# Reading side-chain changes in an antibody Fv against a KTSC domain

The target was a KTSC domain-containing protein from Paracoccaceae.

Target sequence: MPEVKSKMFSHVDYENGTLKVTMHGGKVYHHDGVPEATYKSLLASPSVGQFYNGQIKTKHPHRKNT

Starting Fv, with VH and VL each numbered sequentially: VH: EVQLVESGGGLVQPGGSLRLSCAASGFDIKDASIHWVRKAPGKGLEWVARILPVLDDTRYADSVKGRFTISADTSKNTAYLQMNSLRAEDTAVYYCSRYSRYGGELYQYWGQGTLVTVSS VL: DIQMTQSPSSLSASVGDRVTITCRASQDISSDLAWYQEKPGKAPKLLIYSASYLASGVPSRFSGSRSGTDFTLTISSLQPEDFATYYCQQLYSDPLTFGQGTKVEIK

A model of the two together, with the target as the first chain:
């Protein structure tokens, strides 16, 4: 479960098409329907925050009440 | 081991075309973002283009929009930069690069570059 | 497009000197800034990412900091192998623009 050195996230986890992002404040968001290659591209991004905002947050909205 | 190898550089006349290749090994380009960066003689670094192959998402610097096309062939694990309508100011060493993460740390990998010379 | 204004364009320094290079973004880029070292005939080398994280294998004499849209690369004690050209790059939004570069020369 990779820790990421980022100003936005402390951790990014992936299981069975669901991306789980953990913020530095402890808030957790679950995004369903994320392809594994998209998750791997996020980890290979020079800015995980910008990739998340541009490719995850808008295209794979998080679950309500998580 | 991760490697990127550029090829396809050479001498070309203004208005001509050239296709650069960035052959990747040690990773699947489907899982990455591939960038082209160039260094012209006597100039600084210039970001040129990138592709996210999984999303077929491309972005270009204004200086090359409409003339250059980045693409990827995931079956050959290779990215391409098709350069059309070449100008003297496109003369540069062209690098492809990618980032990766291990243990939370960011790494960047570069090829050794390929020289493009646009001259009559 | 986000412009990165790097200063100085060049500087002369001696081995052992403390060197400071600055980069100013034309708008907020958060901490999405990287620093690179370039030597003639070689691909650029990543030094700092996310404004302040040291890349793996980079000597600890290199450090980075942010104050608003101003970013600083510091070399605490210049070594002979540090004579090179240094670039910042914003990684906040496409196009991922570089600064103009700073050439660090031997005095």
């Amino acid at each position: 479960m990779p820790e990421v050195k980022s100003k936005m996230f402390s951790h990014v986890d992936y299981e069975n098409g669901t991306l789980k992002v953990t913020m530095h404040g402890g808030k957790v968001y679950h995004h369903d329907g994320v392809p594994e290659a998209t998750y791997k591209s996020l980890l290979a991004s020079p800015s995980v925050g910008q990739f998340y905002n541009g490719q995850i947050k808008t295209k794979h909205p998080h679950r309500k009440n998580t | 081991e991760v490697q990127l190898v550029e090829s396809g550089g050479g001498l070309v006349q203004p208005g001509g075309s050239l296709r650069l290749s960035c052959a990747a090994s040690g990773f699947d380009i489907k899982d990455a973002s591939i960038h082209w960066v160039r260094k012209a003689p006597g100039k600084g670094l210039e970001w040129v283009a990138r592709i996210l192959p999984v999303l077929d998402d491309t972005r270009y610097a204004d200086s090359v929009k409409g003339r250059f096309t980045i693409s990827a062939d995931t079956s050959k694990n290779t990215a391409y930069l098709q350069m059309n309508s070449l100008r003297a100011e496109d003369t540069a060493v062209y690098y492809c690069s990618r980032y990766s993460r291990y243990g939370g740390e960011l790494y960047q990998y570069w090829g050794q570059g390929t020289l493009v010379t646009v001259s009559s | 497009d986000i412009q990165m204004t790097q200063s100085p364009s060049s500087l002369s320094a001696s081995v052992g000197d403390r060197v400071t290079i600055t980069c100013r973004a034309s708008q907020d880029i958060s901490s999405d800034l990287a620093w690179y070292q370039e030597k003639p005939g070689k691909a650029p080398k990543l030094l700092i990412y996310s404004a302040s994280y040291l890349a793996s294998g980079v000597p600890s004499r290199f450090s980075g900091s942010r104050s608003g849209t101003d970013f600083t690369l510091t070399i605490s004690s210049l070594q002979p192998e540090d004579f090179a050209t240094y670039y910042c790059q914003q990684l906040y939004s496409d196009p991922l623009t570089f600064g103009q570069g700073t050439k660090v020369e031997i005095k």

Every structure and binding effect described here came from computation rather than measurement.

## 1. VH 30, VH 32 and VL 32

The first candidate changed VH lysine 30 to leucine, VH alanine 32 to tryptophan and VL aspartate 32 to glutamine. Lys30 had grazed target Ala37 and Ser41, Ala32 had grazed target Ser41 and Ala44, and Asp32 had hydrogen-bonded to target Ser47.

By the score, it was far inferior to the parent sequence, the best design so far. No reliable binding arrangement emerged. Tryptophan may have been too bulky beside the target helix, but the three changes could not be judged separately.

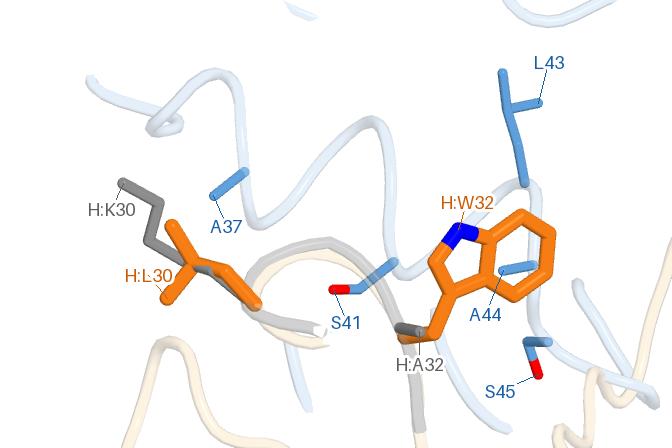
VH alanine 32 to tryptophan and lysine 30 to leucine, overlaid on the earlier pose near target Ala37, Ser41 and Ala44, with old side chains gray, new ones orange and target residues blue. Dashes in these pictures mark polar contacts in a single prediction; only those that persist from model to model count as bonds in the text.

## 2. VH 30, 54 and 105

VH lysine 30 to leucine was next combined with VH valine 54 to histidine and VH glutamate 105 to arginine. Lys30 had been at the margin of the interface, Val54 had rested against target Ala37, and Glu105 had formed a salt bridge with target Lys5.

This candidate proved far inferior, and its placement was uncertain. Charge reversal near Lys5 was a plausible cause, as was a larger, polar ring beside Ala37.

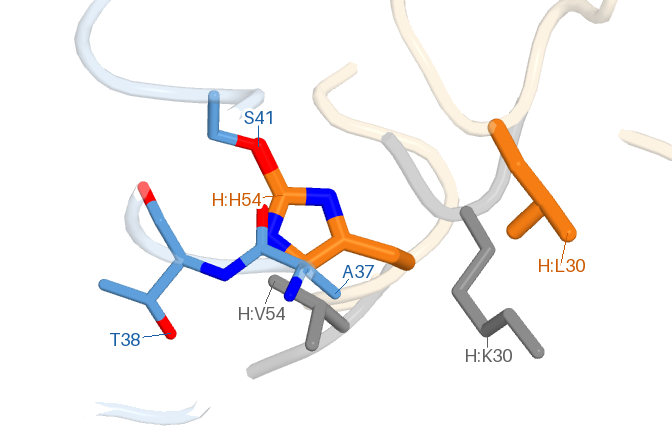
VH valine 54 to histidine and lysine 30 to leucine, with target Ala37, Thr38 and Ser41.

## 3. VH 101

The only change was VH arginine 101 to histidine. In CDR-H3, the arginine had lain against target Leu43 and hydrogen-bonded to the backbone of Leu43 and Ser45.

The score rated the candidate inferior, and the complex could not be modelled with confidence. Arginine carries several hydrogen-bond donors on a long arm, and the shorter histidine probably could not reach the same backbone oxygens.

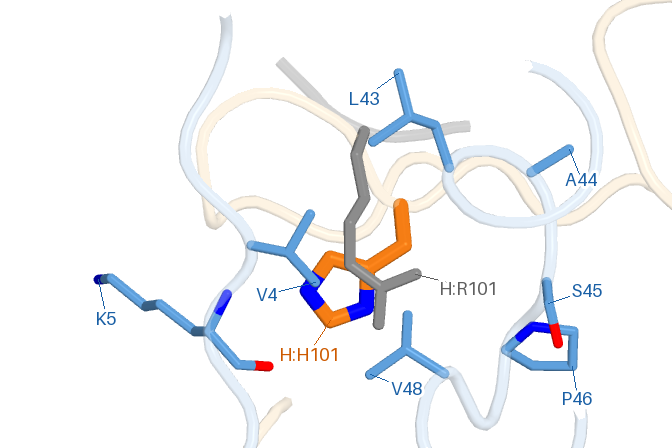
VH arginine 101 to histidine, with target Leu43, Ser45 and Val48.

## 4. VH 55

This candidate changed VH leucine 55 to isoleucine in CDR-H2, where the leucine had touched target Gln55.

It was inferior by the score and lacked a dependable pose. Isoleucine branches closer to the backbone than leucine, but no contacts were available to show whether that mattered.

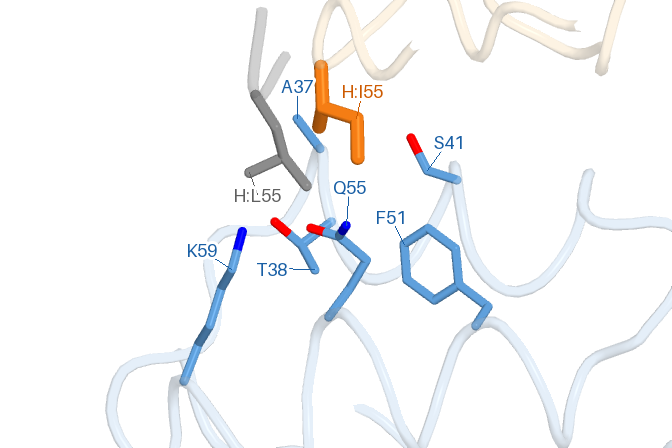
VH leucine 55 to isoleucine, with target Ser41, Phe51 and Gln55.

## 5. VH 100, VH 105 and VL 92

The changes were VH serine 100 to arginine, VH glutamate 105 to aspartate and VL tyrosine 92 to phenylalanine. Ser100 had brushed target Leu43 and Ala44, and Glu105 had paired with target Lys5. Tyr92 had leaned on target Gln50 and bonded to it through its own backbone.

The result was inferior to the parent sequence, with no trustworthy structure. The shorter acid may have fallen short of Lys5, though either other change could have been responsible.

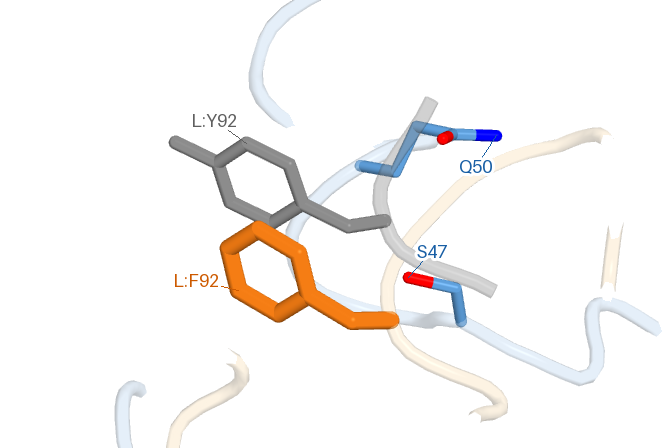
VL tyrosine 92 to phenylalanine, with target Ser47 and Gln50.

## 6. VH 30

VH lysine 30 to aspartate reversed a charge in CDR-H1. The lysine had made only glancing contact with target Ala37 and Ser41.

The candidate came out inferior by the score, and its binding mode was unresolved. Such faint original contacts did not explain the decline.

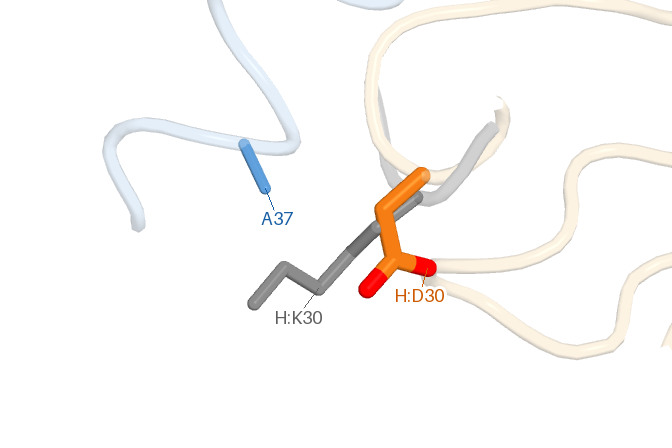
VH lysine 30 to aspartate, with target Ala37.

## 7. VH 52

In CDR-H2, VH leucine 52 to tyrosine replaced a side chain that had nestled against target Phe51 and Gln55.

This candidate was far superior by the score and became the parent sequence. Tyr52 kept the Phe51 contact and reached target Ser41 and Ser45 in place of Gln55. VH Ser33 gained a hydrogen bond to the backbone of target Ala44, VH His35 met target Pro46, and VH Leu55 traded target Gln55 for Thr38. VH Asp31 lost its salt bridge with target Lys40.

A broad ring with a polar tip probably suited this mixed aromatic and serine surface, filling space that leucine had left open.

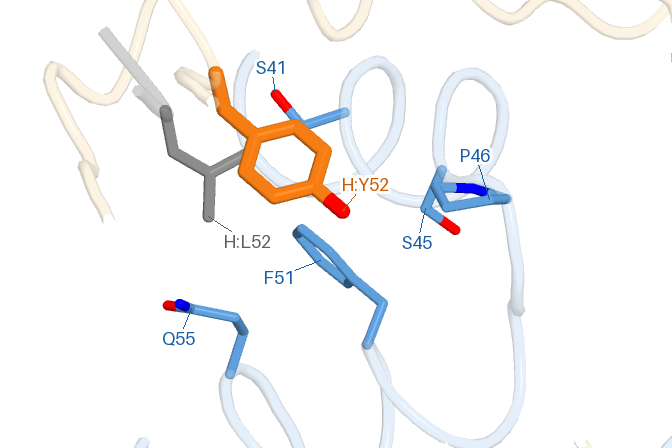
VH leucine 52 to tyrosine, with target Ser41, Ser45, Phe51 and Gln55.

## 8. VH 99

VH tyrosine 99 to alanine removed a CDR-H3 ring that had sat against target Pro46.

The score placed this candidate far below the parent sequence. Ala99 only skimmed target Ala44 and Pro46. The VH Asp31 salt bridge returned and VH Tyr52 bonded to target Ser45, but these gains did not compensate. Aromatic faces pack well on proline rings, so the change probably left a costly gap.

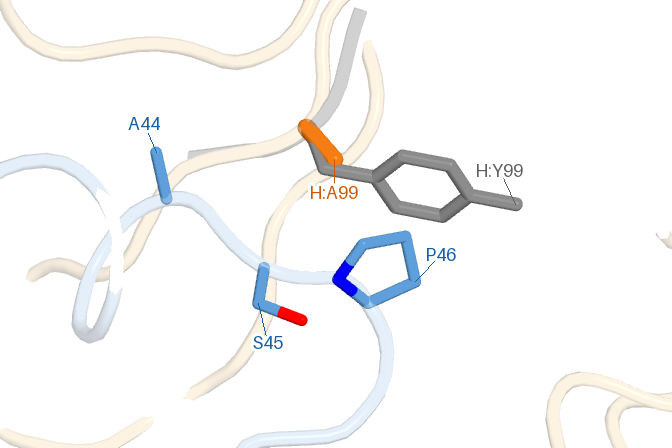
VH tyrosine 99 to alanine, with target Ala44, Ser45 and Pro46.

## 9. VH 100, VH 101 and VL 53

This candidate combined VH serine 100 to threonine, VH arginine 101 to methionine and VL tyrosine 53 to glutamate. Ser100 had just reached target Leu43. Arg101 had held the backbone of target Leu43 and Ser45 while touching Leu43 and Val48. Tyr53 had covered target Lys5, Ser6 and Lys7 and bonded to the Ser6 backbone.

It was far inferior by the score, with no credible pose. Methionine cannot supply arginine's hydrogen bonds and glutamate lacks tyrosine's flat surface, so either loss could have contributed.

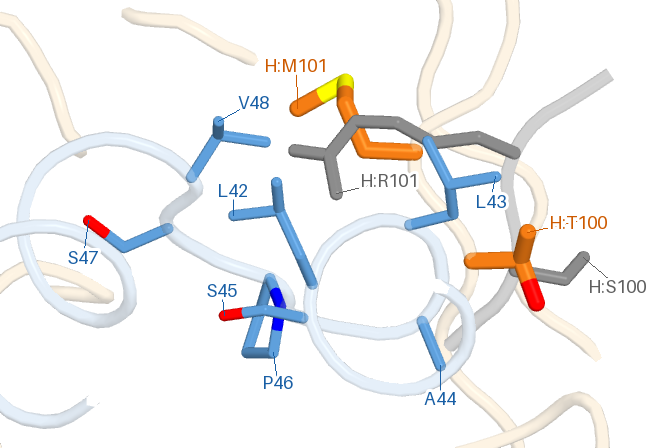
VH arginine 101 to methionine and serine 100 to threonine, with target Leu43, Ser45 and Val48.

## 10. VH 31, 55 and 57

Three VH changes came together: aspartate 31 to leucine, leucine 55 to alanine and aspartate 57 to asparagine. Asp31 had grazed target Lys40 and Ala44. Leu55 had fitted among target Ala37, Thr38, Ser41 and Phe51, and Asp57 had hydrogen-bonded to target Gln55.

The combination scored as far inferior. Leu31 did settle against Lys40, but Ala55 kept only faint contact with Ala37 and Ser41, and Asn57 no longer bonded to Gln55. VH His35 also left target Pro46. The lost bulk and hydrogen bond probably outweighed the new packing, though neither was tested alone.

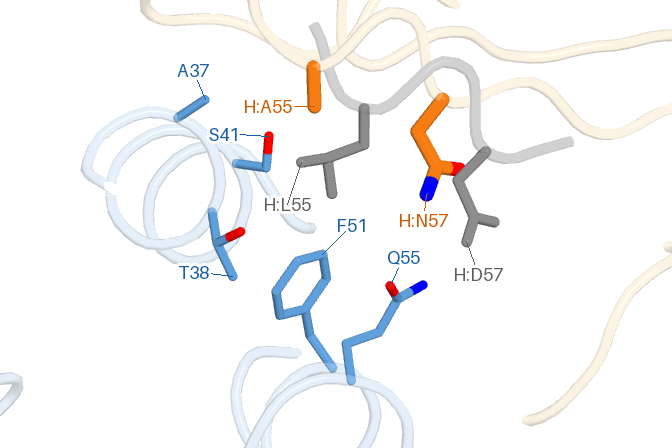
VH leucine 55 to alanine and aspartate 57 to asparagine, with target Ala37, Ser41, Phe51 and Gln55.

## 11. VL 52

In CDR-L2, VL serine 52 to aspartate altered a residue that had hydrogen-bonded to target Lys7.

Superior by the score, this candidate became the parent sequence, carrying VH Tyr52 with it. Asp52 formed a salt bridge with Lys7. Elsewhere, VH Asp31 regained its bridge with target Lys40, and VH Leu55 lost target Thr38. Adding a complementary charge where a polar contact already existed was the likely benefit.

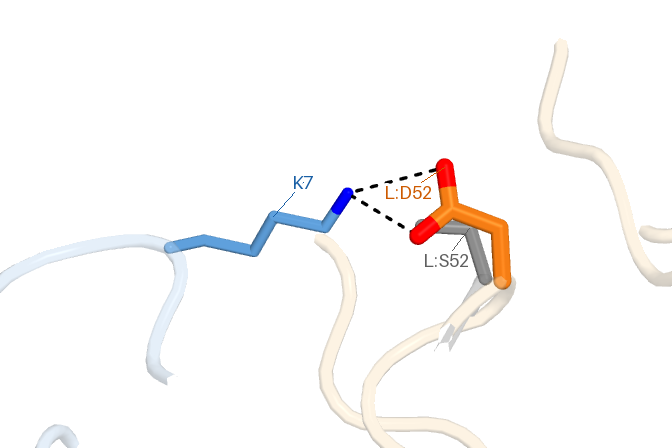
VL serine 52 to aspartate, with target Lys7.

## 12. VH 30

VH lysine 30 to aspartate was tried on the updated parent sequence, in which the lysine had no consistent target contact.

The two were about level by the score, and the change was not kept. Asp30 merely brushed target Lys40, without forming a salt bridge. The same change had been inferior in candidate 6, so its effect appeared to depend on the surrounding sequence.

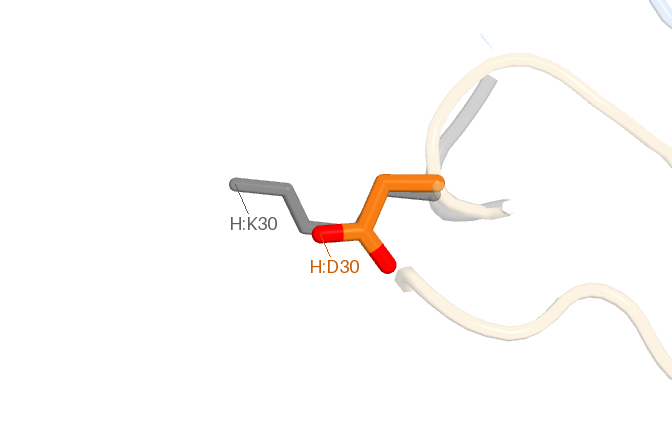
VH lysine 30 to aspartate, with no target residue near enough to draw.

## 13. VL 49

VL tyrosine 49 to arginine changed a framework residue that had lain against target Lys5.

The score judged the candidate inferior. Arg49 put a positive charge close to Lys5, and repulsion was a likely cause. Contacts also shifted further away: VL Asp32 lost its bond to target Ser47 and VL Ser50 left target Lys7, while new bonds to target Glu3, Ser45 and Ser47 did not make up the difference.

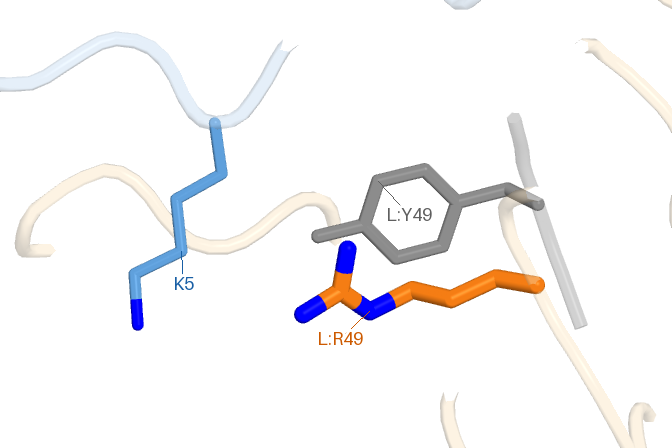
VL tyrosine 49 to arginine, with target Lys5.

## 14. VH 55

VH leucine 55 to isoleucine was also revisited. By now the leucine rested on target Ala37, Ser41 and Phe51.

The candidate was roughly equal to the parent sequence, which was retained. Ile55 touched the same three residues. Unlike in candidate 4, either branching pattern seemed acceptable, perhaps because neighbouring VH Tyr52 now supported this patch.

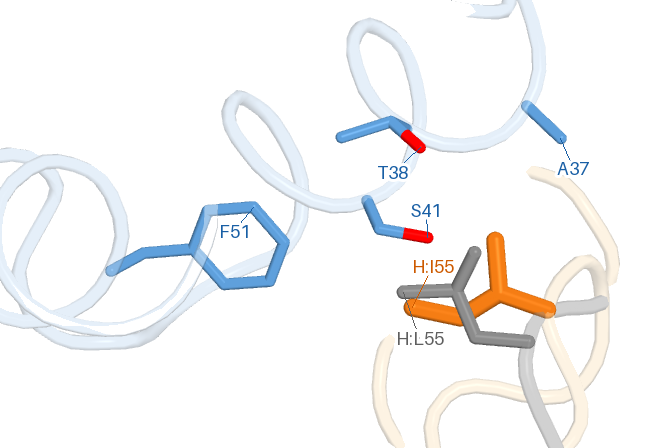
VH leucine 55 to isoleucine, with target Ala37, Ser41 and Phe51.

## 15. VL 53

The single change was VL tyrosine 53 to valine. The tyrosine had spanned target Lys5, Ser6 and Lys7 and hydrogen-bonded to the Ser6 backbone.

An inferior score followed. Val53 reached only Lys5, and VL Ser50 lost target Lys7, although VH Gly104 gained a backbone bond to target Glu3. Like the glutamate in candidate 9, valine probably could not replace a long, flat side chain lying along this loop.

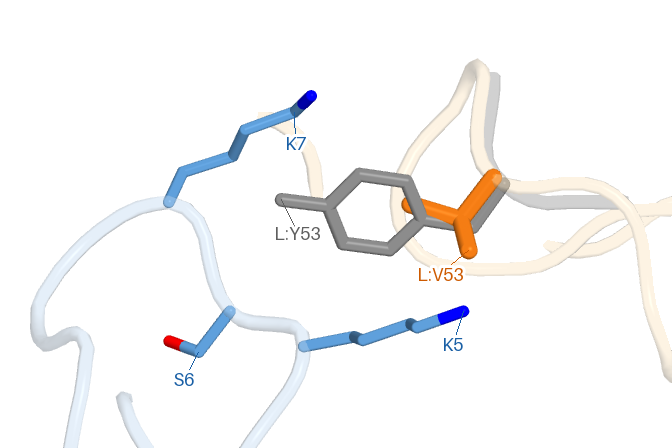
VL tyrosine 53 to valine, with target Lys5, Ser6 and Lys7.

## 16. VH 99, VH 100 and VL 91

This candidate joined VH tyrosine 99 to phenylalanine, VH serine 100 to lysine and VL leucine 91 to isoleucine. Tyr99 and Leu91 had both pressed against target Pro46, while Ser100 had grazed target Leu43 and Ala44.

It was superior by the score, and all three changes were kept. Phe99 and Ile91 stayed on Pro46, and Lys100 only brushed Leu43. VH Ser33 gained packing on target Ala44, whereas VH Leu55 lost target Phe51 and VL Tyr49 lost target Lys5.

These contacts did not clearly explain the gain, and no single change could be credited. Together with candidate 8, the result suggested that VH 99 needed its ring more than its hydroxyl.

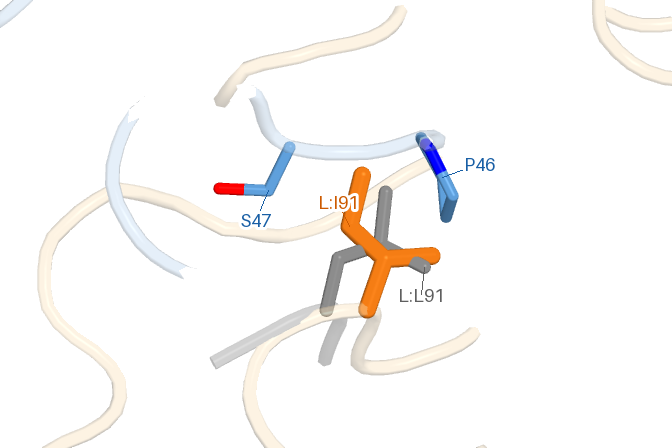
VL leucine 91 to isoleucine, with target Pro46 and Ser47.

## The final design and what the predictions favored

Candidate 16 was the best overall, far superior to the starting design by the score and with a confidently predicted interface. Its new residues were VH Tyr52, Phe99 and Lys100, and VL Asp52 and Ile91.

Final Fv: VH: EVQLVESGGGLVQPGGSLRLSCAASGFDIKDASIHWVRKAPGKGLEWVARIYPVLDDTRYADSVKGRFTISADTSKNTAYLQMNSLRAEDTAVYYCSRFKRYGGELYQYWGQGTLVTVSS VL: DIQMTQSPSSLSASVGDRVTITCRASQDISSDLAWYQEKPGKAPKLLIYSADYLASGVPSRFSGSRSGTDFTLTISSLQPEDFATYYCQQIYSDPLTFGQGTKVEIK

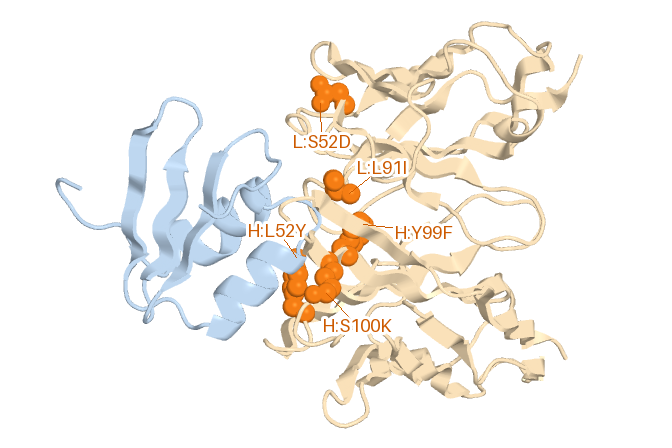
The whole final complex, with the target pale blue, the binder pale orange and side chains that differ from the start as orange spheres.

Around target Pro46, the predictions favored a nonpolar enclosure, made of an aromatic ring at VH 99 supported by VH Leu106 and VL Ile91. Beside it, they favored arginine at VH 101, which could bond to the backbone of target Leu43 and Ser45.

On the surface formed by target Ser41, Ser45 and Phe51, tyrosine at VH 52 gave the largest predicted gain. Leucine or isoleucine at VH 55 then covered target Ala37 and Ser41. VH Asp57 supplied a hydrogen bond to target Gln55, although its value was never isolated.

Along the target loop from Lys5 to Lys7, the predictions favored tyrosine at VL 53 for coverage and aspartate at VL 52 for charge pairing. They disfavored a positive charge beside Lys5, small side chains in place of the rings at VH 99 and VL 53, and replacements for VH Arg101 that lacked its reach and hydrogen-bond donors.